Biochemist: The target is XpsE, the type II secretion ATPase of Xanthomonas campestris: MEQRSAETRIVEALLERRRLKDTDLVRARQLQAESGMGLLALLGRLGLVSERDHAETCAEVLGLPLVDARQLGDTPPEMLPEVQGLSLRFLKQFHLCPVGERDGRLDLWIADPYDDYAIDAVRLATGLPLLLHVGLRSEIDDLIERWYG

The starting design is a 78-residue minibinder: MLSRQEEFNRLVDAIDNTVEAFFEEFVEKGEDKSEILEELMKRVEEIVKESGLEEGKYEELFKRFARSFFIELVEDYQ

Backbone model:
């Protein structure tokens, strides 16, 4: 039996916790065919799942810590060259931000921790193993803007 | 010799420039969004192939990147 994707498990958890209505999911799937957007991203964009419910459910399903990007300051910490030059548009597009290095791992704060392709791209670009933390999309986007905007 | 990150960023830039060019064509000619998007996806496949990245997942990643950026530009325009 094939293992269900992280995205599928998160959607199921949202339904089970009554943070997403079945009827809204059906409608979102219909719209997804036109947009090319991932299902969870579309649910958020349509306001059918709150940012907090999205982040909390992702963190719980994937066993990752939830963090508050607002508590970080106005300047990024000094980082390795491999990290400093990552494309700003890539960070913004995938709602992910490097926030430090610990024990040879890149501490990456991310809104969509199920997005394996984006995560693997960061791994490729930096050559570093990652330590993932989940944050709210708007707070991570504000962090990126605050540090690099 | 370019670093891993520099090669990655050059690919991102190439795709960004390509998306912007296809968006300008969309605006100027009033062509069908779906047709232009299909052409963009083929062009992105070519760019990734030329970059020397051999894993199919990077092709899919950058097609998603380009599609999302193009759709964002179209939605903001309308």
């Amino acid at each position: 039996m094939e293992q269900r994707s992280a995205e599928t498990r998160i959607v199921e958890a949202l339904l089970e916790r009554r943070r997403l209505k079945d009827t809204d999911l059906v409608r979102a799937r219909q719209l997804q065919a036109e947009s090319g957007m991932g299902l969870l991203a579309l649910l958020g964009r349509l306001g059918l799942v709150s940012e907090r419910d999205h982040a909390e459910t992702c963190a719980e399903v994937l066993g990752l810590p939830l963090v508050d990007a607002r508590q970080l300051g106005d300047t990024p910490p000094e980082m390795l060259p491999e990290v400093q030059g990552l494309s700003l548009r890539f960070l913004k597009q995938f709602h992910l931000c490097p926030v430090g290095e610990r024990d040879g791992r890149l501490d990456l704060w991310i809104a969509d921790p199920y997005d394996d392709y984006a995560i693997d791209a960061v791994r490729l670009a930096t050559g570093l193993p990652l330590l993932l933390h989940v944050g709210l999309r708007s707070e991570i986007d504000d962090l990126i803007e605050r540090w690099y905007g | 010799m370019l670093s891993r990150q520099e090669e990655f960023n050059r690919l991102v830039d190439a795709i960004d420039n390509t998306v912007e060019a296809f968006f300008e064509e969309f605006v100027e000619k009033g062509e069908d969004k779906s047709e232009i998007l299909e052409e963009l996806m083929k062009r992105v496949e070519e760019i990734v192939k030329e970059s020397g990245l051999e894993e199919g997942k990077y092709e899919e990643l950058f097609k998603r990147f380009a599609r999302s950026f193009f759709i964002e530009l179209v939605e903001d325009y309308q």

Where does it sit?

Structural biologist: Binder helices 1 and 3 face a largely helical target surface, with hydrophobic F90, F94, Y117, A121 and L124 alongside polar S87, R89, Q93 and D115. All the structures and outcomes we discuss are computed, not measured.

Biochemist: The first round pairs Y58I with F69D in helix 3. What happens?

Structural biologist: Y58 rests against target L124, and F69 against target R89. The variant ranks far worse than the start, which remains our baseline, the best design so far. No reliable pose emerges. Both substitutions remove aromatic surface, which may explain the loss.

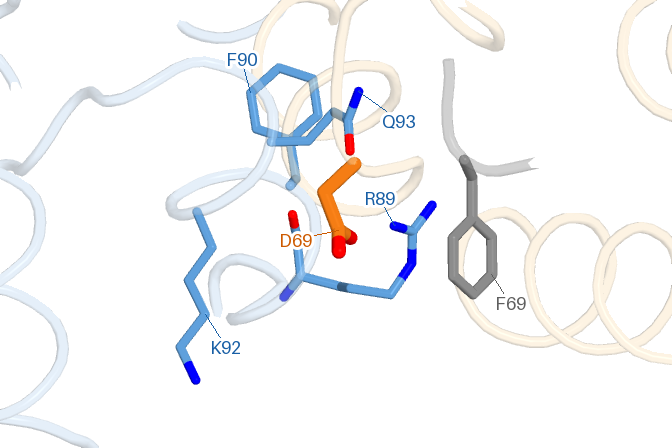
F69D overlaid on the earlier pose near target R89, F90 and Q93, with the old side chain gray, the new one orange and target residues blue. Here and below, any dashes link polar atoms that lie close in one sampled model; the description keeps to bonds found in a majority of the models.

Biochemist: What about F65Y, in the same helix?

Structural biologist: F65 touches target R89, Q93 and F94. Tyrosine is predicted to strengthen binding and joins the baseline. It keeps those partners, while binder L53 reaches target L124. The hydroxyl probably suits this partly polar patch, though it makes no hydrogen bond to the target here.

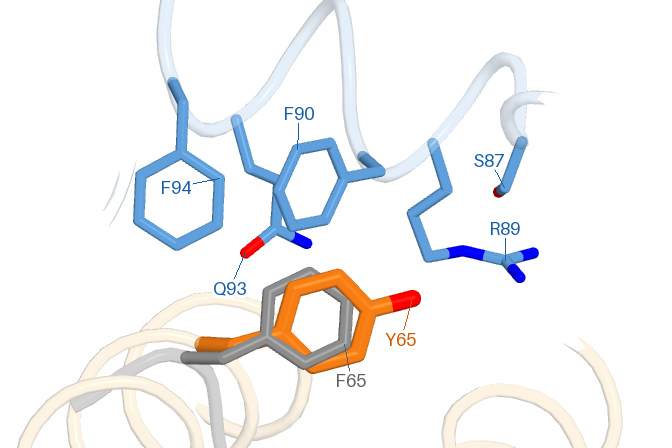
F65Y among target R89, F90, Q93 and F94.

Biochemist: And F8E in helix 1 with L61F in helix 3?

Structural biologist: F8 contacts target F90, A121 and A125, while L61 meets target F94, Y117 and A118. Computed binding goes down sharply, with no dependable pose. Burying a charge could be costly, as could crowding at position 61, but the pair cannot separate these effects.

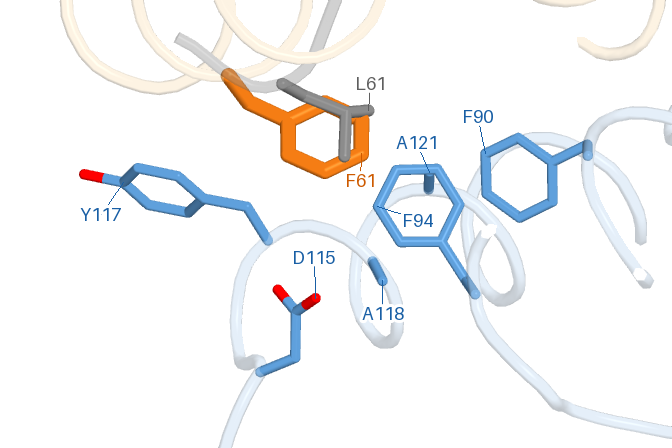
L61F beside target F94, Y117 and A118.

Biochemist: How does Q5Y fare in helix 1?

Structural biologist: Q5 lies against target E82 and G85, hydrogen bonding to the E82 backbone. The substitution ranks worse. Tyrosine still touches E82 but loses the bond and the G85 contact, suggesting that the slimmer amide fits this backbone better.

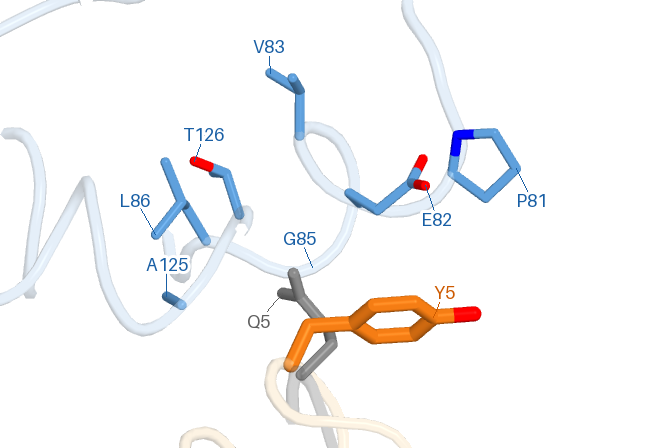
Q5Y near target P81, E82 and G85.

Biochemist: Next come N9S and V12Y, also in helix 1.

Structural biologist: N9 hydrogen bonds to the target G85 backbone, and V12 grazes target S87. The pair is predicted to be very damaging. Y12 hydrogen bonds to S87 and reaches target F90, but S9 has no lasting contact and binder Q5 loses target E82. The larger ring may displace the helix.

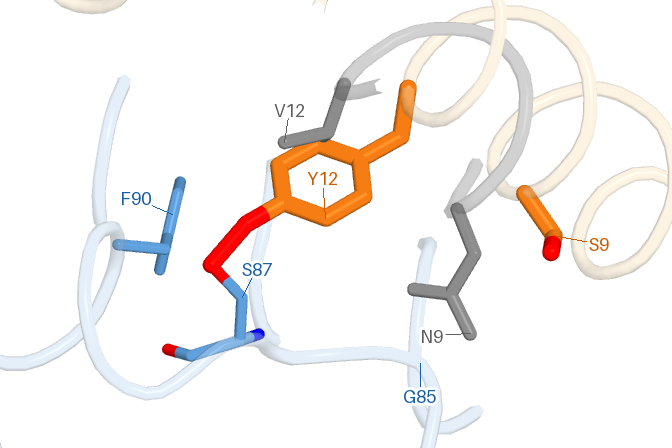
V12Y and N9S with target G85, S87 and F90.

Biochemist: What do R64H and E72T do in helix 3?

Structural biologist: R64 forms a salt bridge with target D115, and E72 only brushes target Q93. Computed binding goes up, so both carry forward. H64 hydrogen bonds to D115 and lies against target F94 and Y117, while T72 hydrogen bonds to Q93. These gains apparently outweigh losses that include the salt bridge from binder K57 to target D120, though neither substitution can take the credit alone.

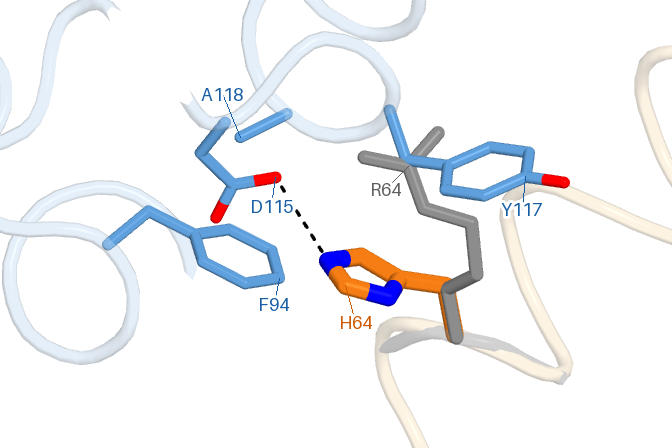
R64H near target F94, D115 and Y117, with the old binder overlaid on the new pose.

Biochemist: Then D16E in helix 1 with F69Y in helix 3?

Structural biologist: Both original residues touch target R89, and F69 also meets target Q93. The pair ranks better and becomes the baseline. Those contacts persist, E16 adds a hydrogen bond to target S87, and binder Y65 gains one to the target F90 backbone, although binder N9 loses its own. Glutamate's longer reach may help while tyrosine preserves the ring, but their contributions are not isolated.

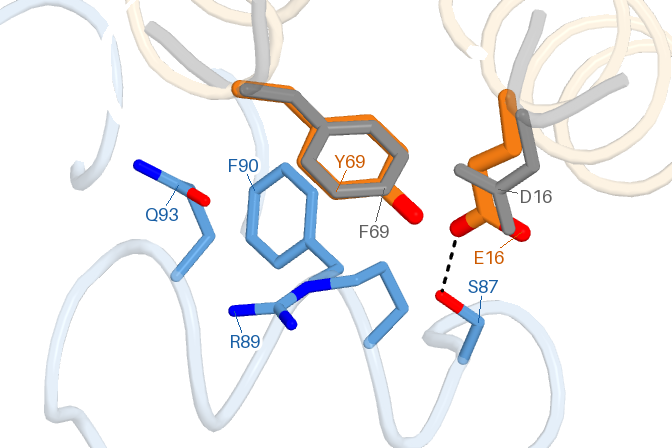
D16E and F69Y with target S87, R89, F90 and Q93.

Biochemist: What about N9L with Y69R?

Structural biologist: N9 now rests on target G85, and Y69 on target R89 and Q93. This round is predicted to weaken binding greatly. L9 keeps the G85 contact. R69 hydrogen bonds to Q93 but brings positive charge beside R89, and binder Y65 loses its backbone bond. New salt bridges from binder E16 and E20 to R89 evidently do not compensate.

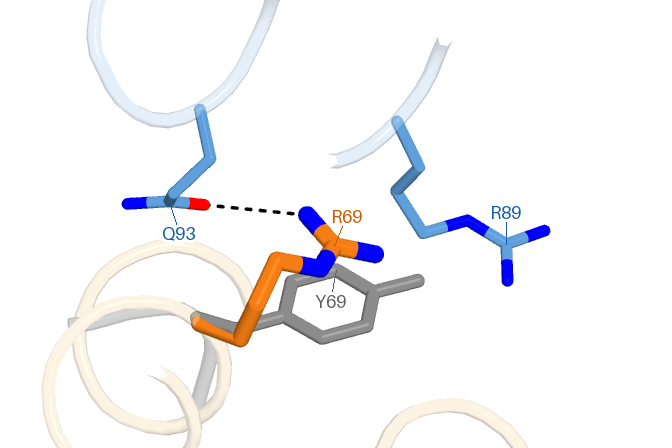
Y69R beside target R89 and Q93.

Biochemist: And Y58V by itself?

Structural biologist: Y58 leans on target L124. Valine is predicted to be tolerated, ranking about the same, so the baseline keeps tyrosine. V58 hardly reaches L124, but binder F8 now touches it, perhaps making up the difference.

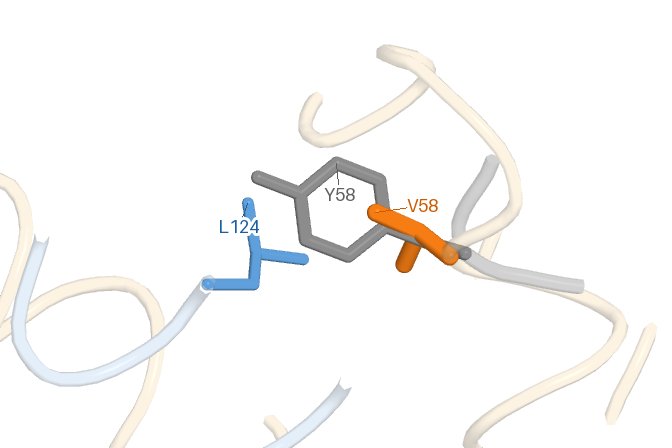
Y58V next to target L124.

Biochemist: What does Y65P do?

Structural biologist: Y65 nestles against target F90, Q93 and F94 and bonds to the F90 backbone. Proline ranks far worse, leaving no trustworthy pose. It removes the ring and lacks the backbone NH that a helix needs, so it probably disturbs helix 3 as well.

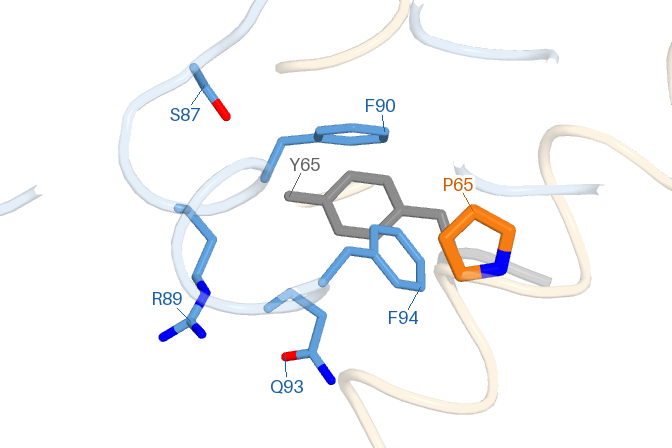
Y65P overlaid on the earlier pose near target F90, Q93 and F94.

Biochemist: Suppose V12S accompanies Y69R?

Structural biologist: V12 skims target G85 and S87, while Y69 contacts target R89 and Q93. Computed binding drops steeply. S12 makes no stable contact, R69 retains only Q93, and binder E16 and Y65 lose their hydrogen bonds. Both rounds with arginine at position 69 fare badly, which casts suspicion on it, though it never appears alone.

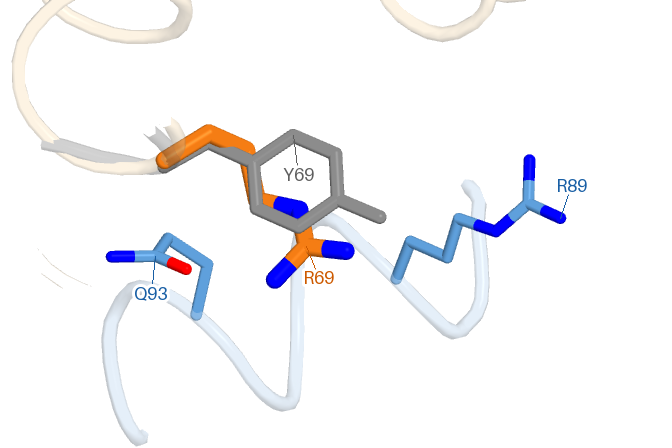
Y69R with target R89 and Q93.

Biochemist: How about F8I with Y65I?

Structural biologist: F8 covers target A121 and A125, and Y65 sits against target F90, Q93 and F94. The pair is predicted to be severely damaging, and the binder cannot be placed with confidence. Hydrophobicity alone seems insufficient; branched isoleucine may lack the necessary reach at one or both positions.

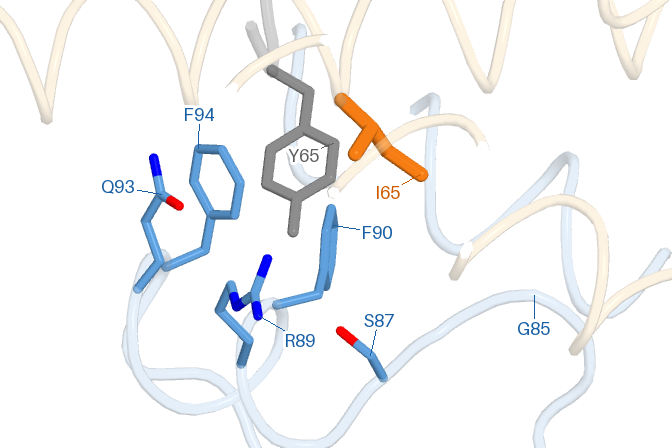
Y65I among target F90, Q93 and F94.

Biochemist: And Y58F with Y65E?

Structural biologist: Y58 touches target L124, and Y65 the patch around target F90 and F94. This ranks far worse, again without a convincing pose. Since position 58 tolerates valine, the likelier cause is a carboxylate facing the target's aromatic rings.

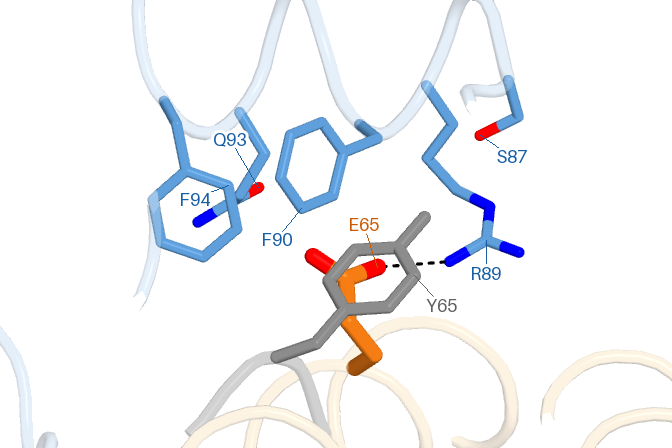
Y65E near target R89, F90 and F94.

Biochemist: What happens with Y65M and E75Q?

Structural biologist: Y65 has the same partners as before. Near the end of helix 3, E75 touches target M37 and makes a backbone hydrogen bond to target R45. The pair is predicted to weaken binding substantially. M65 keeps target F90 and F94 but loses Q93 and the hydrogen bond, while Q75 meets target S35 and M37 without bonding to R45. Either loss could matter.

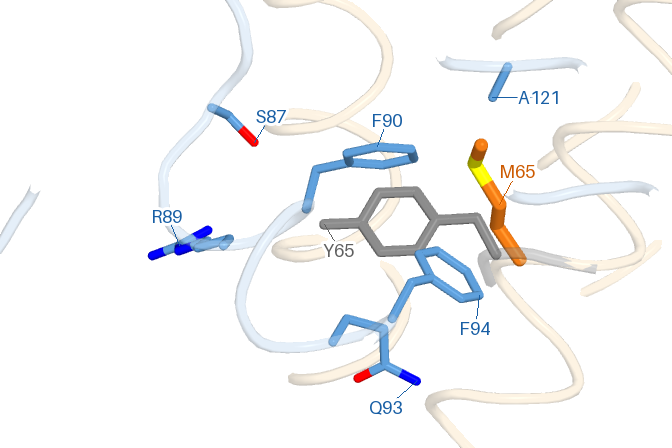
Y65M beside target F90, Q93 and F94.

Biochemist: And K57R with Y69V, both in helix 3?

Structural biologist: K57 lies along target L124, and Y69 against target R89 and Q93. Computed binding goes down. R57 keeps L124, whereas V69 retains only Q93. Valine is probably too short to cover R89, and a new salt bridge there from binder E20 does not appear to compensate.

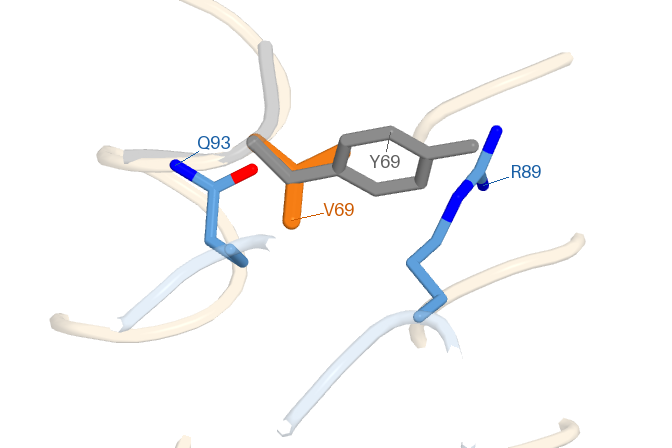
Y69V near target R89 and Q93.

Biochemist: What about F8W?

Structural biologist: F8 rests on target A121 and A125. Tryptophan leaves computed binding about level, so the baseline stands. W8 keeps A125, trades A121 for target G85 and L124, and hydrogen bonds to the G85 backbone. Binder Q5 loses its packing against target E82, so gains and losses may cancel.

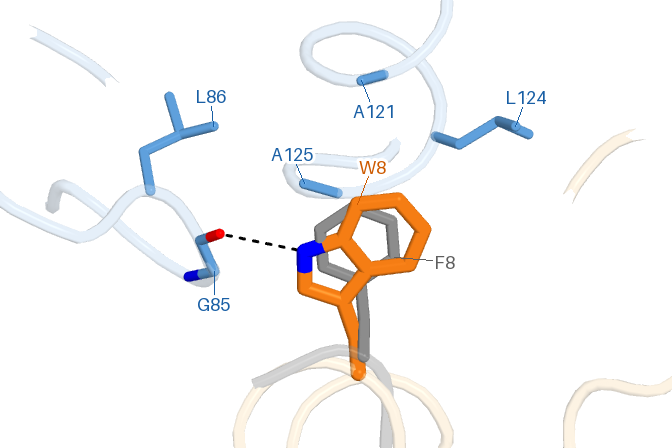
F8W with target G85, A121, L124 and A125.

Biochemist: Which design comes out best overall?

Structural biologist: The one from round seven, which carries D16E, R64H, F65Y, F69Y and E72T. It ranks far better than the start, with a confidently predicted interface: MLSRQEEFNRLVDAIENTVEAFFEEFVEKGEDKSEILEELMKRVEEIVKESGLEEGKYEELFKHYARSYFITLVEDYQ

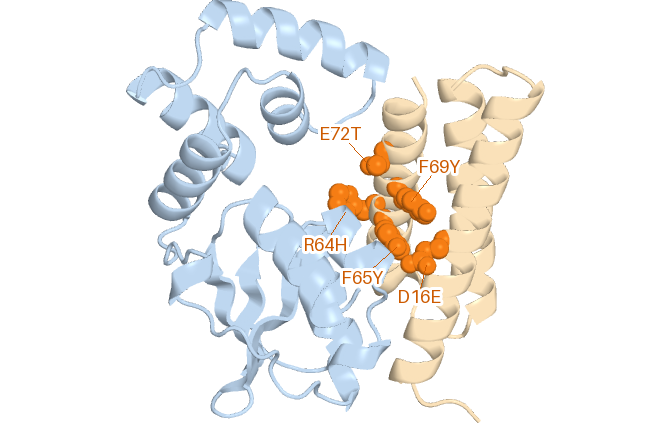
The final complex, with the target pale blue, the binder pale orange and side chains that differ from the start as orange spheres.

Biochemist: So what does this target want from a binder?

Structural biologist: The predictions favor rings with polar edges along helix 3: Y65 against target F90, Q93 and F94, Y69 across target R89 and Q93, and H64 among target F94, D115 and Y117. Binder L61 adds hydrophobic contact, and T72 bonds to target Q93. On helix 1, they favor an aromatic residue at position 8, with Q5 bonding to the target backbone and E16 to target S87. Position 58 is more forgiving.

They disfavor tyrosine at position 5 and proline at 65. On the less certain evidence of paired substitutions, they also argue against removing the rings at 8, 65 or 69, or combining a smaller residue at 9 with a bulky one at 12.